Student: What chemical problem does the site on this bacterial cupin domain-containing protein pose?

Tutor: Its strands and loops mix hydrophobic side chains with charged ones and exposed backbone. A binder has to cover the greasy parts while satisfying the polar groups it takes away from water.

Student: The target sequence is: MIIDFKKMEATTVPNFKGGEGEYVVKTYLDEQNRIMQGLLPPGASIGMHMHEKNSETYYIISGTGHVVMDDGTEEDFTVGEMHYCPMGHGHTLINRTDSDLVFLGIVSEHHD

The starting nanobody, numbered sequentially rather than by an antibody scheme, is: QVQLQESGGGLVQAGGSLRLSCTTSGFTLGTIPDSWFRQAPGEEREFVGAIFWDGDVTDYADSVKGRFTISRDNAKNTFYLQMNSLKTEDTAVYYCAKQAQVLEDGVVYSKTYWGQGTQVTVSS

Here is the predicted structure of the unmutated complex.
Amino acid sequence: MIIDFKKMEATTVPNFKGGEGEYVVKTYLDEQNRIMQGLLPPGASIGMHMHEKNSETYYIISGTGHVVMDDGTEEDFTVGEMHYCPMGHGHTLINRTDSDLVFLGIVSEHHD
Amino acid sequence: QVQLQESGGGLVQAGGSLRLSCTTSGFTLGTIPDSWFRQAPGEEREFVGAIFWDGDVTDYADSVKGRFTISRDNAKNTFYLQMNSLKTEDTAVYYCAKQAQVLEDGVVYSKTYWGQGTQVTVSS
Repeated sequence: MIIDFKKMEATTVPNFKGGEGEYVVKTYLDEQNRIMQGLLPPGASIGMHMHEKNSETYYIISGTGHVVMDDGTEEDFTVGEMHYCPMGHGHTLINRTDSDLVFLGIVSEHHD
Repeated sequence: QVQLQESGGGLVQAGGSLRLSCTTSGFTLGTIPDSWFRQAPGEEREFVGAIFWDGDVTDYADSVKGRFTISRDNAKNTFYLQMNSLKTEDTAVYYCAKQAQVLEDGVVYSKTYWGQGTQVTVSS
């Protein structure tokens, strides 16, 4: 099975998870995973959210992302780097730059 | 075998309320998003509102904000449009829509499926 984001319709989500601006996303979803190609315009963000029974990774395709974790830890990451939010933790994703932040996102479900 | 069916349309006086339902079947993957649109006579189809993924996020056209509410009942495979404080300019055919994932020749893409529409008429 091939996921072809070029053949997917984008969804624009305002203030996603209480963040700023608009999140533009193409999503494949099944019982095990949410696989996304995401875009955050300059100044936009995904707000703080908890991963209680899943985990999330972001891989940067273009731009630089800023993360604030639920414990207050902050980090930047850029093209070719991956941010990992383990189960039991919360995180953000913030574009505080002047260019679009484009990334691959994967939410993995941890079913019993 | 994907189907969407609107119901609950009708004639209502201005200031009144109406609840539309969209019953769905044949969808095998999750929904991204569930949406309502409307088309008045001689007009283009316009966005009314949407409810995304887990129901945490909603978006509405400015013309309906504060008056219309979208909700979902996953157990019934149904989503709703609650319309309050109706105005004559809300008169239209209302369509529900679902964006669904399609697997074709080993490749996944997305497609929007539309209901047949239900007439809402708001009289003065």

How are the candidates judged?

Tutor: The structures, and every verdict of stronger, weaker or unchanged binding, come from computation rather than measurement. All substitutions are in the binder, and each candidate is compared with the current lead.

Student: What does P33A in CDR1 do?

Tutor: It ranks higher and becomes the current lead. Proline rests against target T11, whereas alanine has no steady contact. In binder CDR3, Q99 gains a hydrogen bond to target E9's backbone and V107 meets target D4, though V108 and S110 leave target M8. The benefit may be indirect, from the loops settling differently.

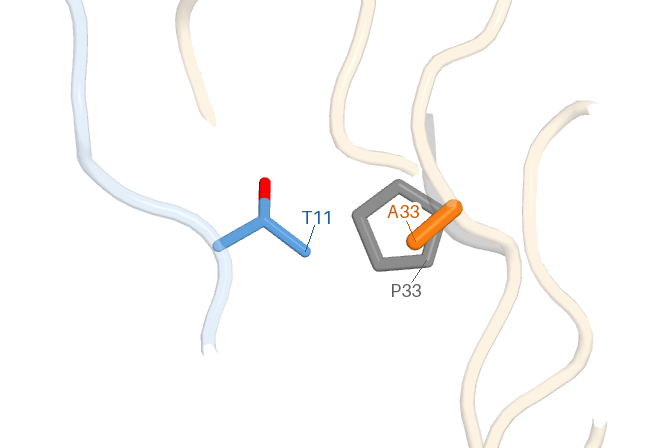
P33A beside target T11, with the old side chain gray, the new one orange and target residues blue. The close-ups each come from a single predicted structure, whose polar contacts are dashed; the text counts only contacts that most of the models share.

Student: And D59N in CDR2?

Tutor: It ranks about the same, so the current lead stands. Both side chains lie against target P14, suggesting that the charge matters little here.

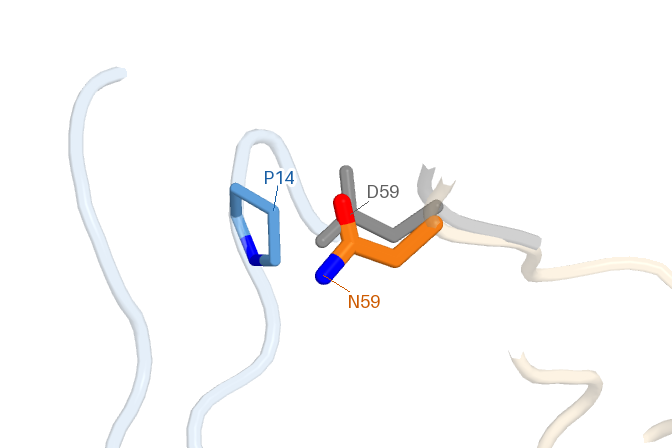
D59N beside target P14.

Student: How about F52T, in the same loop?

Tutor: That is a poorer predicted binder. Phenylalanine covers target T11 and V13, which threonine only grazes, and binder W53 and V57 lose target F16. Threonine is probably too short and polar for this patch.

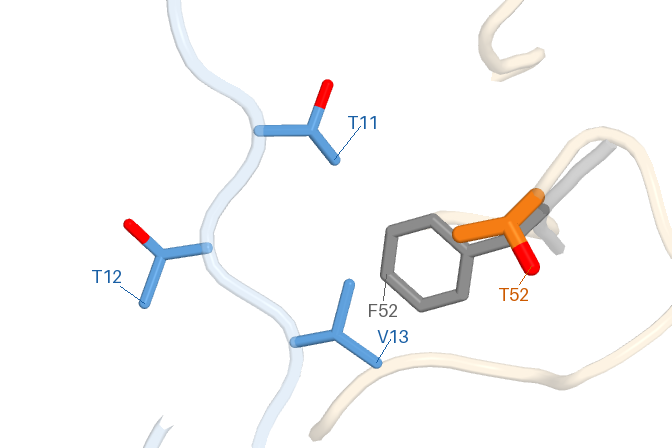
F52T with target T11, T12 and V13.

Student: What if CDR3 takes Y109P and T112V together?

Tutor: The pair ranks far lower. Tyrosine had leaned on target K7 and threonine had hydrogen-bonded to target E9, but this candidate cannot be placed reliably. Proline may distort the loop, and valine lacks the bonding hydroxyl; either could be responsible.

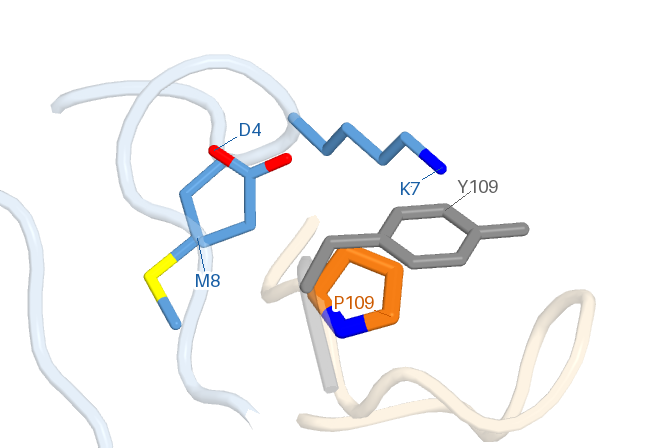
Y109P with target D4, K7 and M8.

Student: What about S110R?

Tutor: The calculation strongly disfavors it. Serine hydrogen-bonds to the backbone of target E9, while arginine yields no dependable complex. Despite the acidic neighbor, there may be no room for such a long side chain.

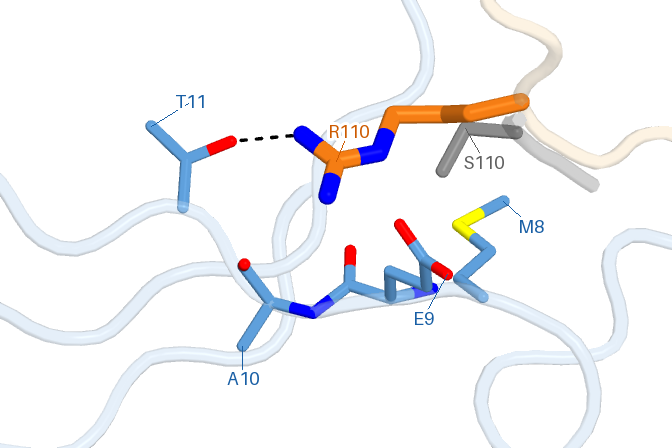
S110R with target M8, E9, A10 and T11.

Student: And W53K in CDR2 with Q101T in CDR3?

Tutor: This is a much poorer predicted binder, with an uncertain placement. Tryptophan had covered target V13, F16, V25 and L29, while glutamine touched target Y28 and bonded to L29's backbone. Lysine lacks the broad ring and threonine the reach, but their effects cannot be separated.

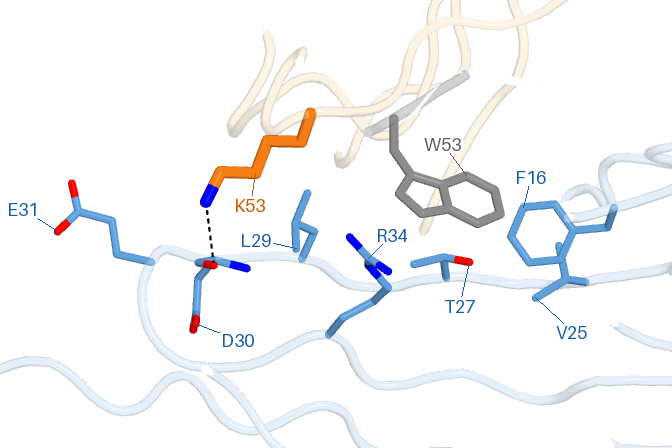
W53K with target F16, V25, L29 and R34 among its neighbors.

Student: What does W53E do alone?

Tutor: It ranks lower. Glutamate keeps target L29 and forms a salt bridge with R34, but gives up V13, F16 and V25. The charge pair apparently does not repay the lost hydrophobic cover.

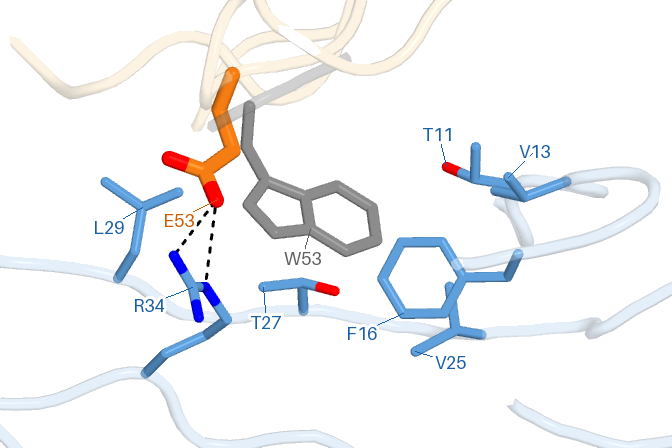
W53E near target V13, F16, V25, L29 and R34.

Student: How do D59F and G106D fare together?

Tutor: They are favored by the calculation, and both enter the current lead. Phenylalanine spans target V13 as well as P14, a suitably nonpolar surface. Aspartate in CDR3 keeps glycine's backbone bond with target I2, and also rests on M1 and bonds to its backbone. Binder F52 gains target F16, while W53 loses V13, F16 and V25. Neither substitution can be credited alone.

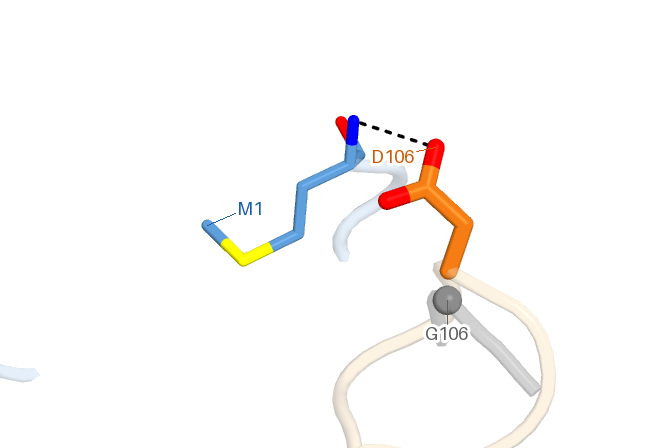
G106D beside target M1.

Student: What about Q99L with Q101F?

Tutor: The candidate ranks lower. Leucine touches target E9 but forfeits hydrogen bonds to its backbone and to T11. Phenylalanine spreads over target M8, T27, Y28 and L29 but loses the bond to L29's backbone. Among other shifts, binder D54 loses its salt bridge with target K17. Extra packing seems a poor trade for these polar contacts.

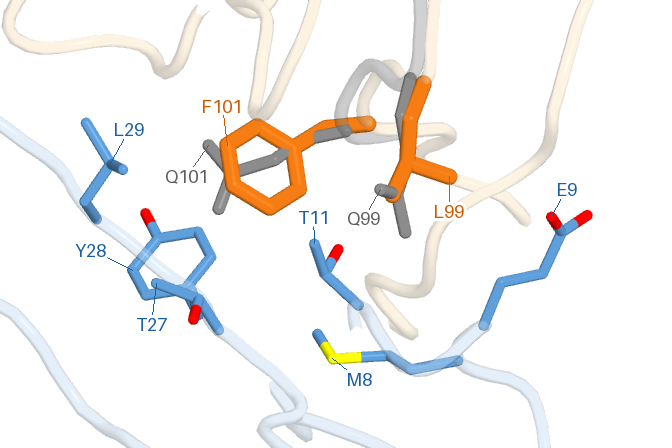
Q99L and Q101F near target E9, T11, Y28 and L29.

Student: And F59L with V108Y?

Tutor: They make a far poorer predicted binder. Leucine holds target P14 but loses V13. Tyrosine keeps valine's backbone bonds to target I2 and D4 but loses I3, and binder L103 and D106 each lose an interaction with target M1. The ring may crowd CDR3, though leucine could contribute too.

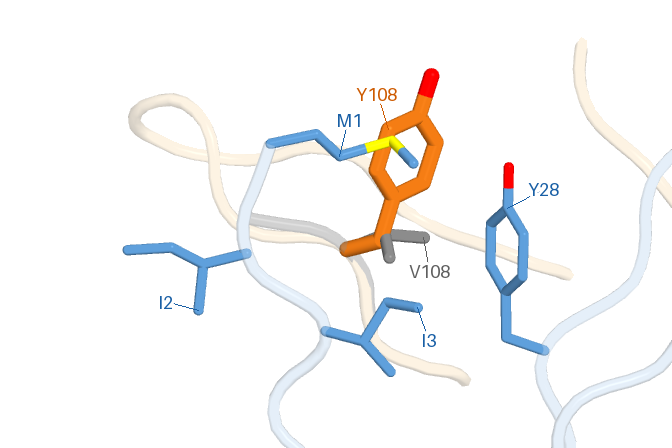
V108Y with target M1, I2, I3 and Y28.

Student: What happens with Y109L?

Tutor: It ranks much lower. Leucine meets target K7 just as tyrosine does, so the local contact does not explain it. Elsewhere there are gains and losses, including the loss of binder D106's bond to target M1.

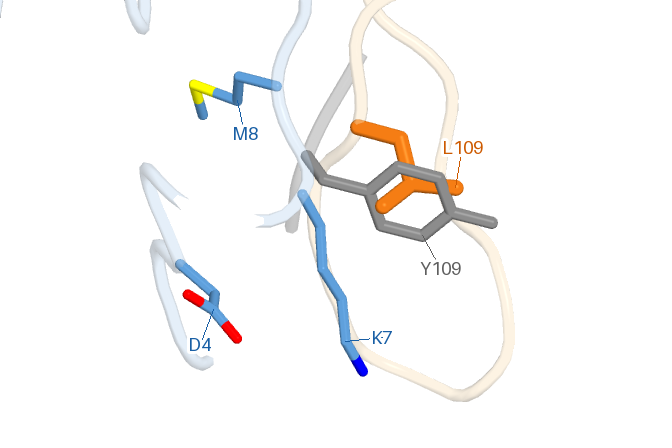
Y109L with target D4, K7 and M8.

Student: And V108F by itself?

Tutor: The calculation heavily disfavors it. Contacts with target M1, I3 and Y28 persist, as do the backbone bonds with I2 and D4, so they offer no explanation. Perhaps compact, beta-branched valine suits this strand-like pairing better than a ring.

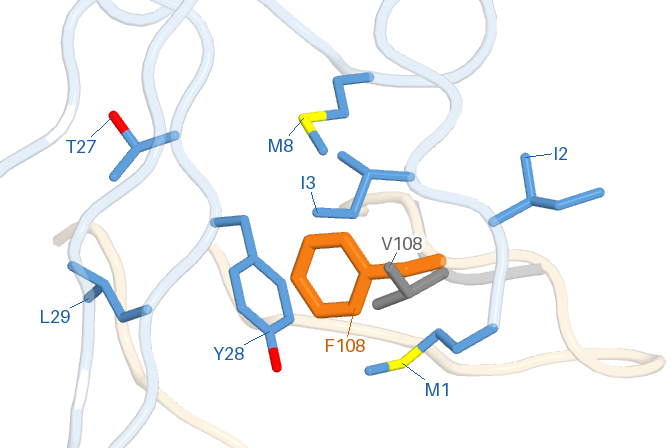
V108F near target M1, I2, I3 and Y28.

Student: What about T31F in CDR1?

Tutor: That ranks far lower. Both residues merely brush target L29, and the contacts give no clear cause. The ring may be left exposed with little to cover.

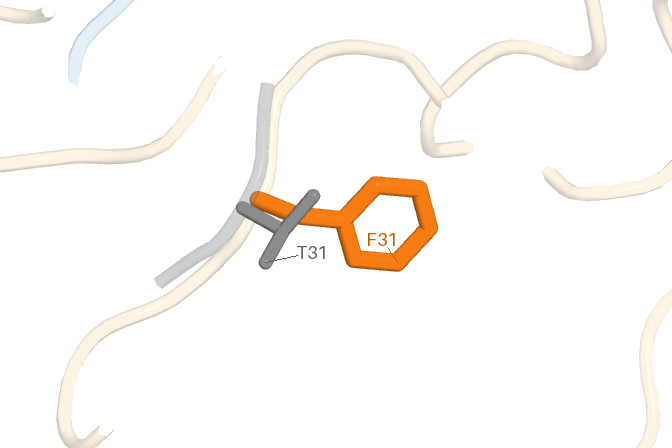
T31F, with no target residue close enough to draw.

Student: How does Q101D with T112V fare?

Tutor: It is a much poorer predicted binder, with no trustworthy placement. Glutamine had bonded to target L29's backbone and threonine to target E9. Aspartate is shorter and lacks the amide donor, and valine has no hydroxyl, so both bonds are plausibly lost.

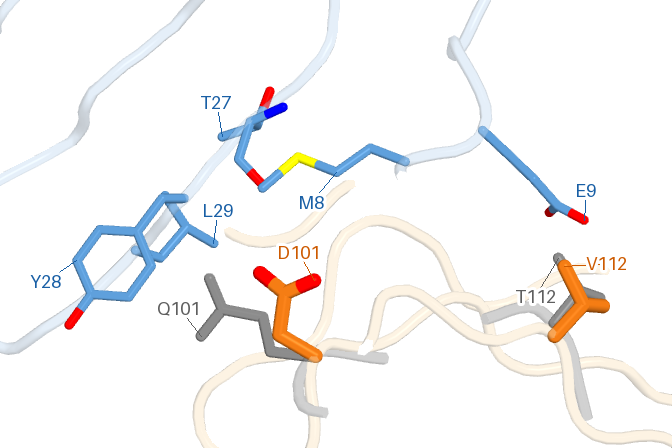
Q101D and T112V laid onto the earlier design's pose, near target E9, Y28 and L29.

Student: And S110Y?

Tutor: It is strongly disfavored. In the current lead, serine only skims target K7, M8 and E9, and with tyrosine no reliable arrangement emerges. A lightly touching residue may still occupy a tight space.

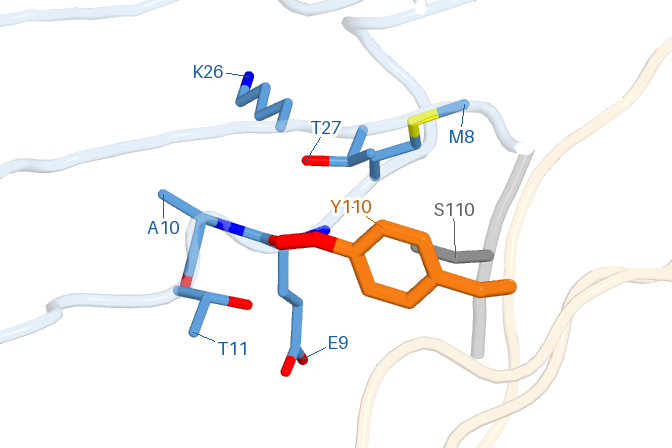
S110Y near target M8, E9, A10 and T27.

Student: What does F52L do?

Tutor: It ranks higher and joins the current lead. Phenylalanine touched target T11, V13 and F16; leucine keeps only V13, and binder D54's salt bridge with target K17 disappears. Those losses do not explain a gain. Leucine may fit more easily than the ring while supplying hydrophobic bulk that threonine lacks.

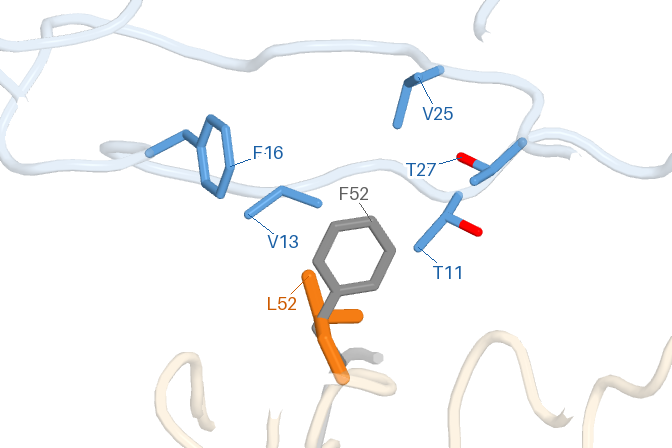
F52L near target T11, V13 and F16.

Student: How about Y109G?

Tutor: The ranking is essentially unchanged, so tyrosine stays. Glycine hardly reaches target K7, but binder S110 gains a backbone bond with K7 and contact with M8, and binder V107 meets target I2. Flexibility may permit a compensation that leucine does not.

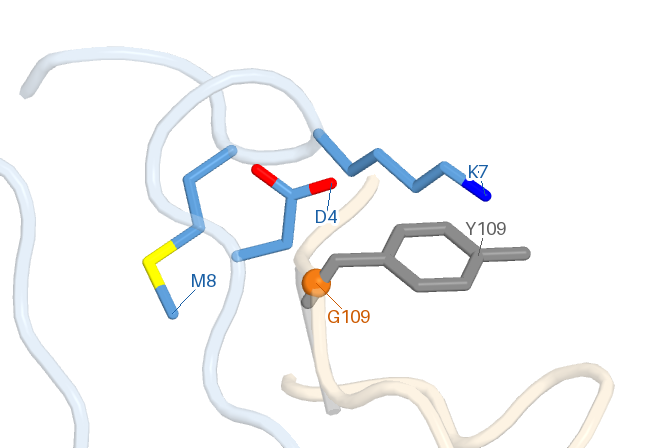
Y109G with target D4, K7 and M8.

Student: And V108G with S110A?

Tutor: Together they rank far lower. Glycine retains the backbone bonds to target I2 and D4 but loses valine's hold on M1 and Y28. Alanine, like serine, makes only glancing contact. The missing valine side chain is a plausible cause, though it is not isolated here.

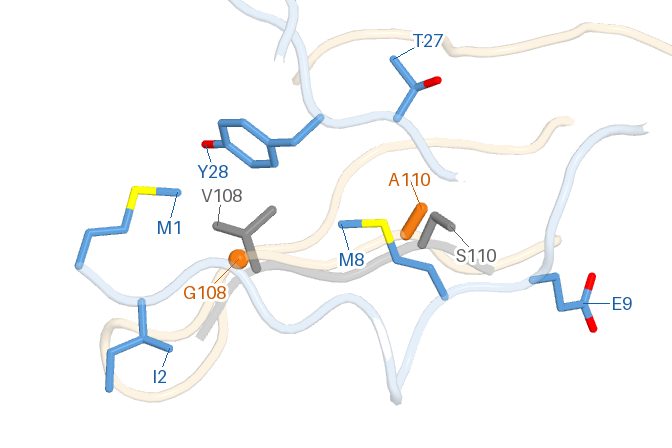
V108G and S110A near target M1, I2, M8, E9 and Y28.

Student: What about S110W?

Tutor: It is a far poorer predicted binder. Tryptophan presses on target M8, E9 and A10, where serine made little contact, but binder Q99 loses its bond to E9's backbone. The bulk may disturb the neighboring polar fit.

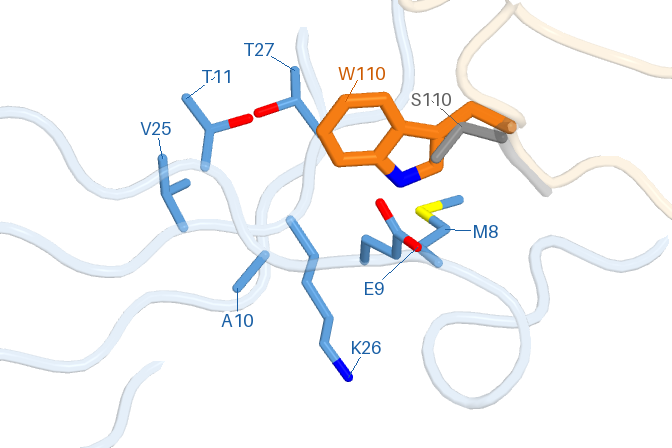
S110W near target M8, E9, A10 and T11.

Student: Which design comes out best overall?

Tutor: The one carrying P33A, F52L, D59F and G106D, which ranks far higher than the start and has a confidently predicted interface. Its sequence is: QVQLQESGGGLVQAGGSLRLSCTTSGFTLGTIADSWFRQAPGEEREFVGAILWDGDVTFYADSVKGRFTISRDNAKNTFYLQMNSLKTEDTAVYYCAKQAQVLEDDVVYSKTYWGQGTQVTVSS

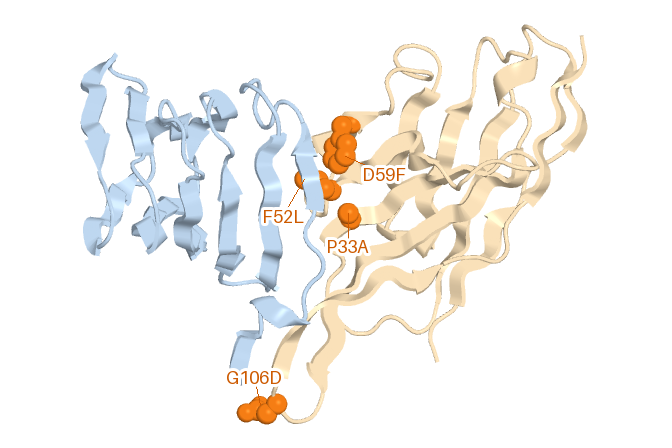
The final complex, with the target pale blue, the binder pale orange and side chains that differ from the start as orange spheres.

Student: So what does this target want from a binder?

Tutor: The predictions favor a CDR3 that pairs with the target's N-terminal backbone through binder positions 106 and 108, with valine at 108 against target M1 and Y28. They favor keeping binder Q99, Q101 and T112 as hydrogen-bond partners for target E9, T11 and L29, although those positions change only in paired substitutions.

In CDR2 they favor hydrophobic cover: leucine at 52 on target V13, tryptophan at 53 against L29 and R34, and phenylalanine at 59 over V13 and P14, the last supported only together with D106. In CDR1, alanine is preferred to proline at 33.

They disfavor large side chains at binder position 110, aromatic rings at 108, phenylalanine at 31, threonine at 52 and charge at 53. Position 109 accepts tyrosine or glycine but not leucine. Extra contact that costs a hydrogen bond to the target's backbone is generally predicted to be a bad trade.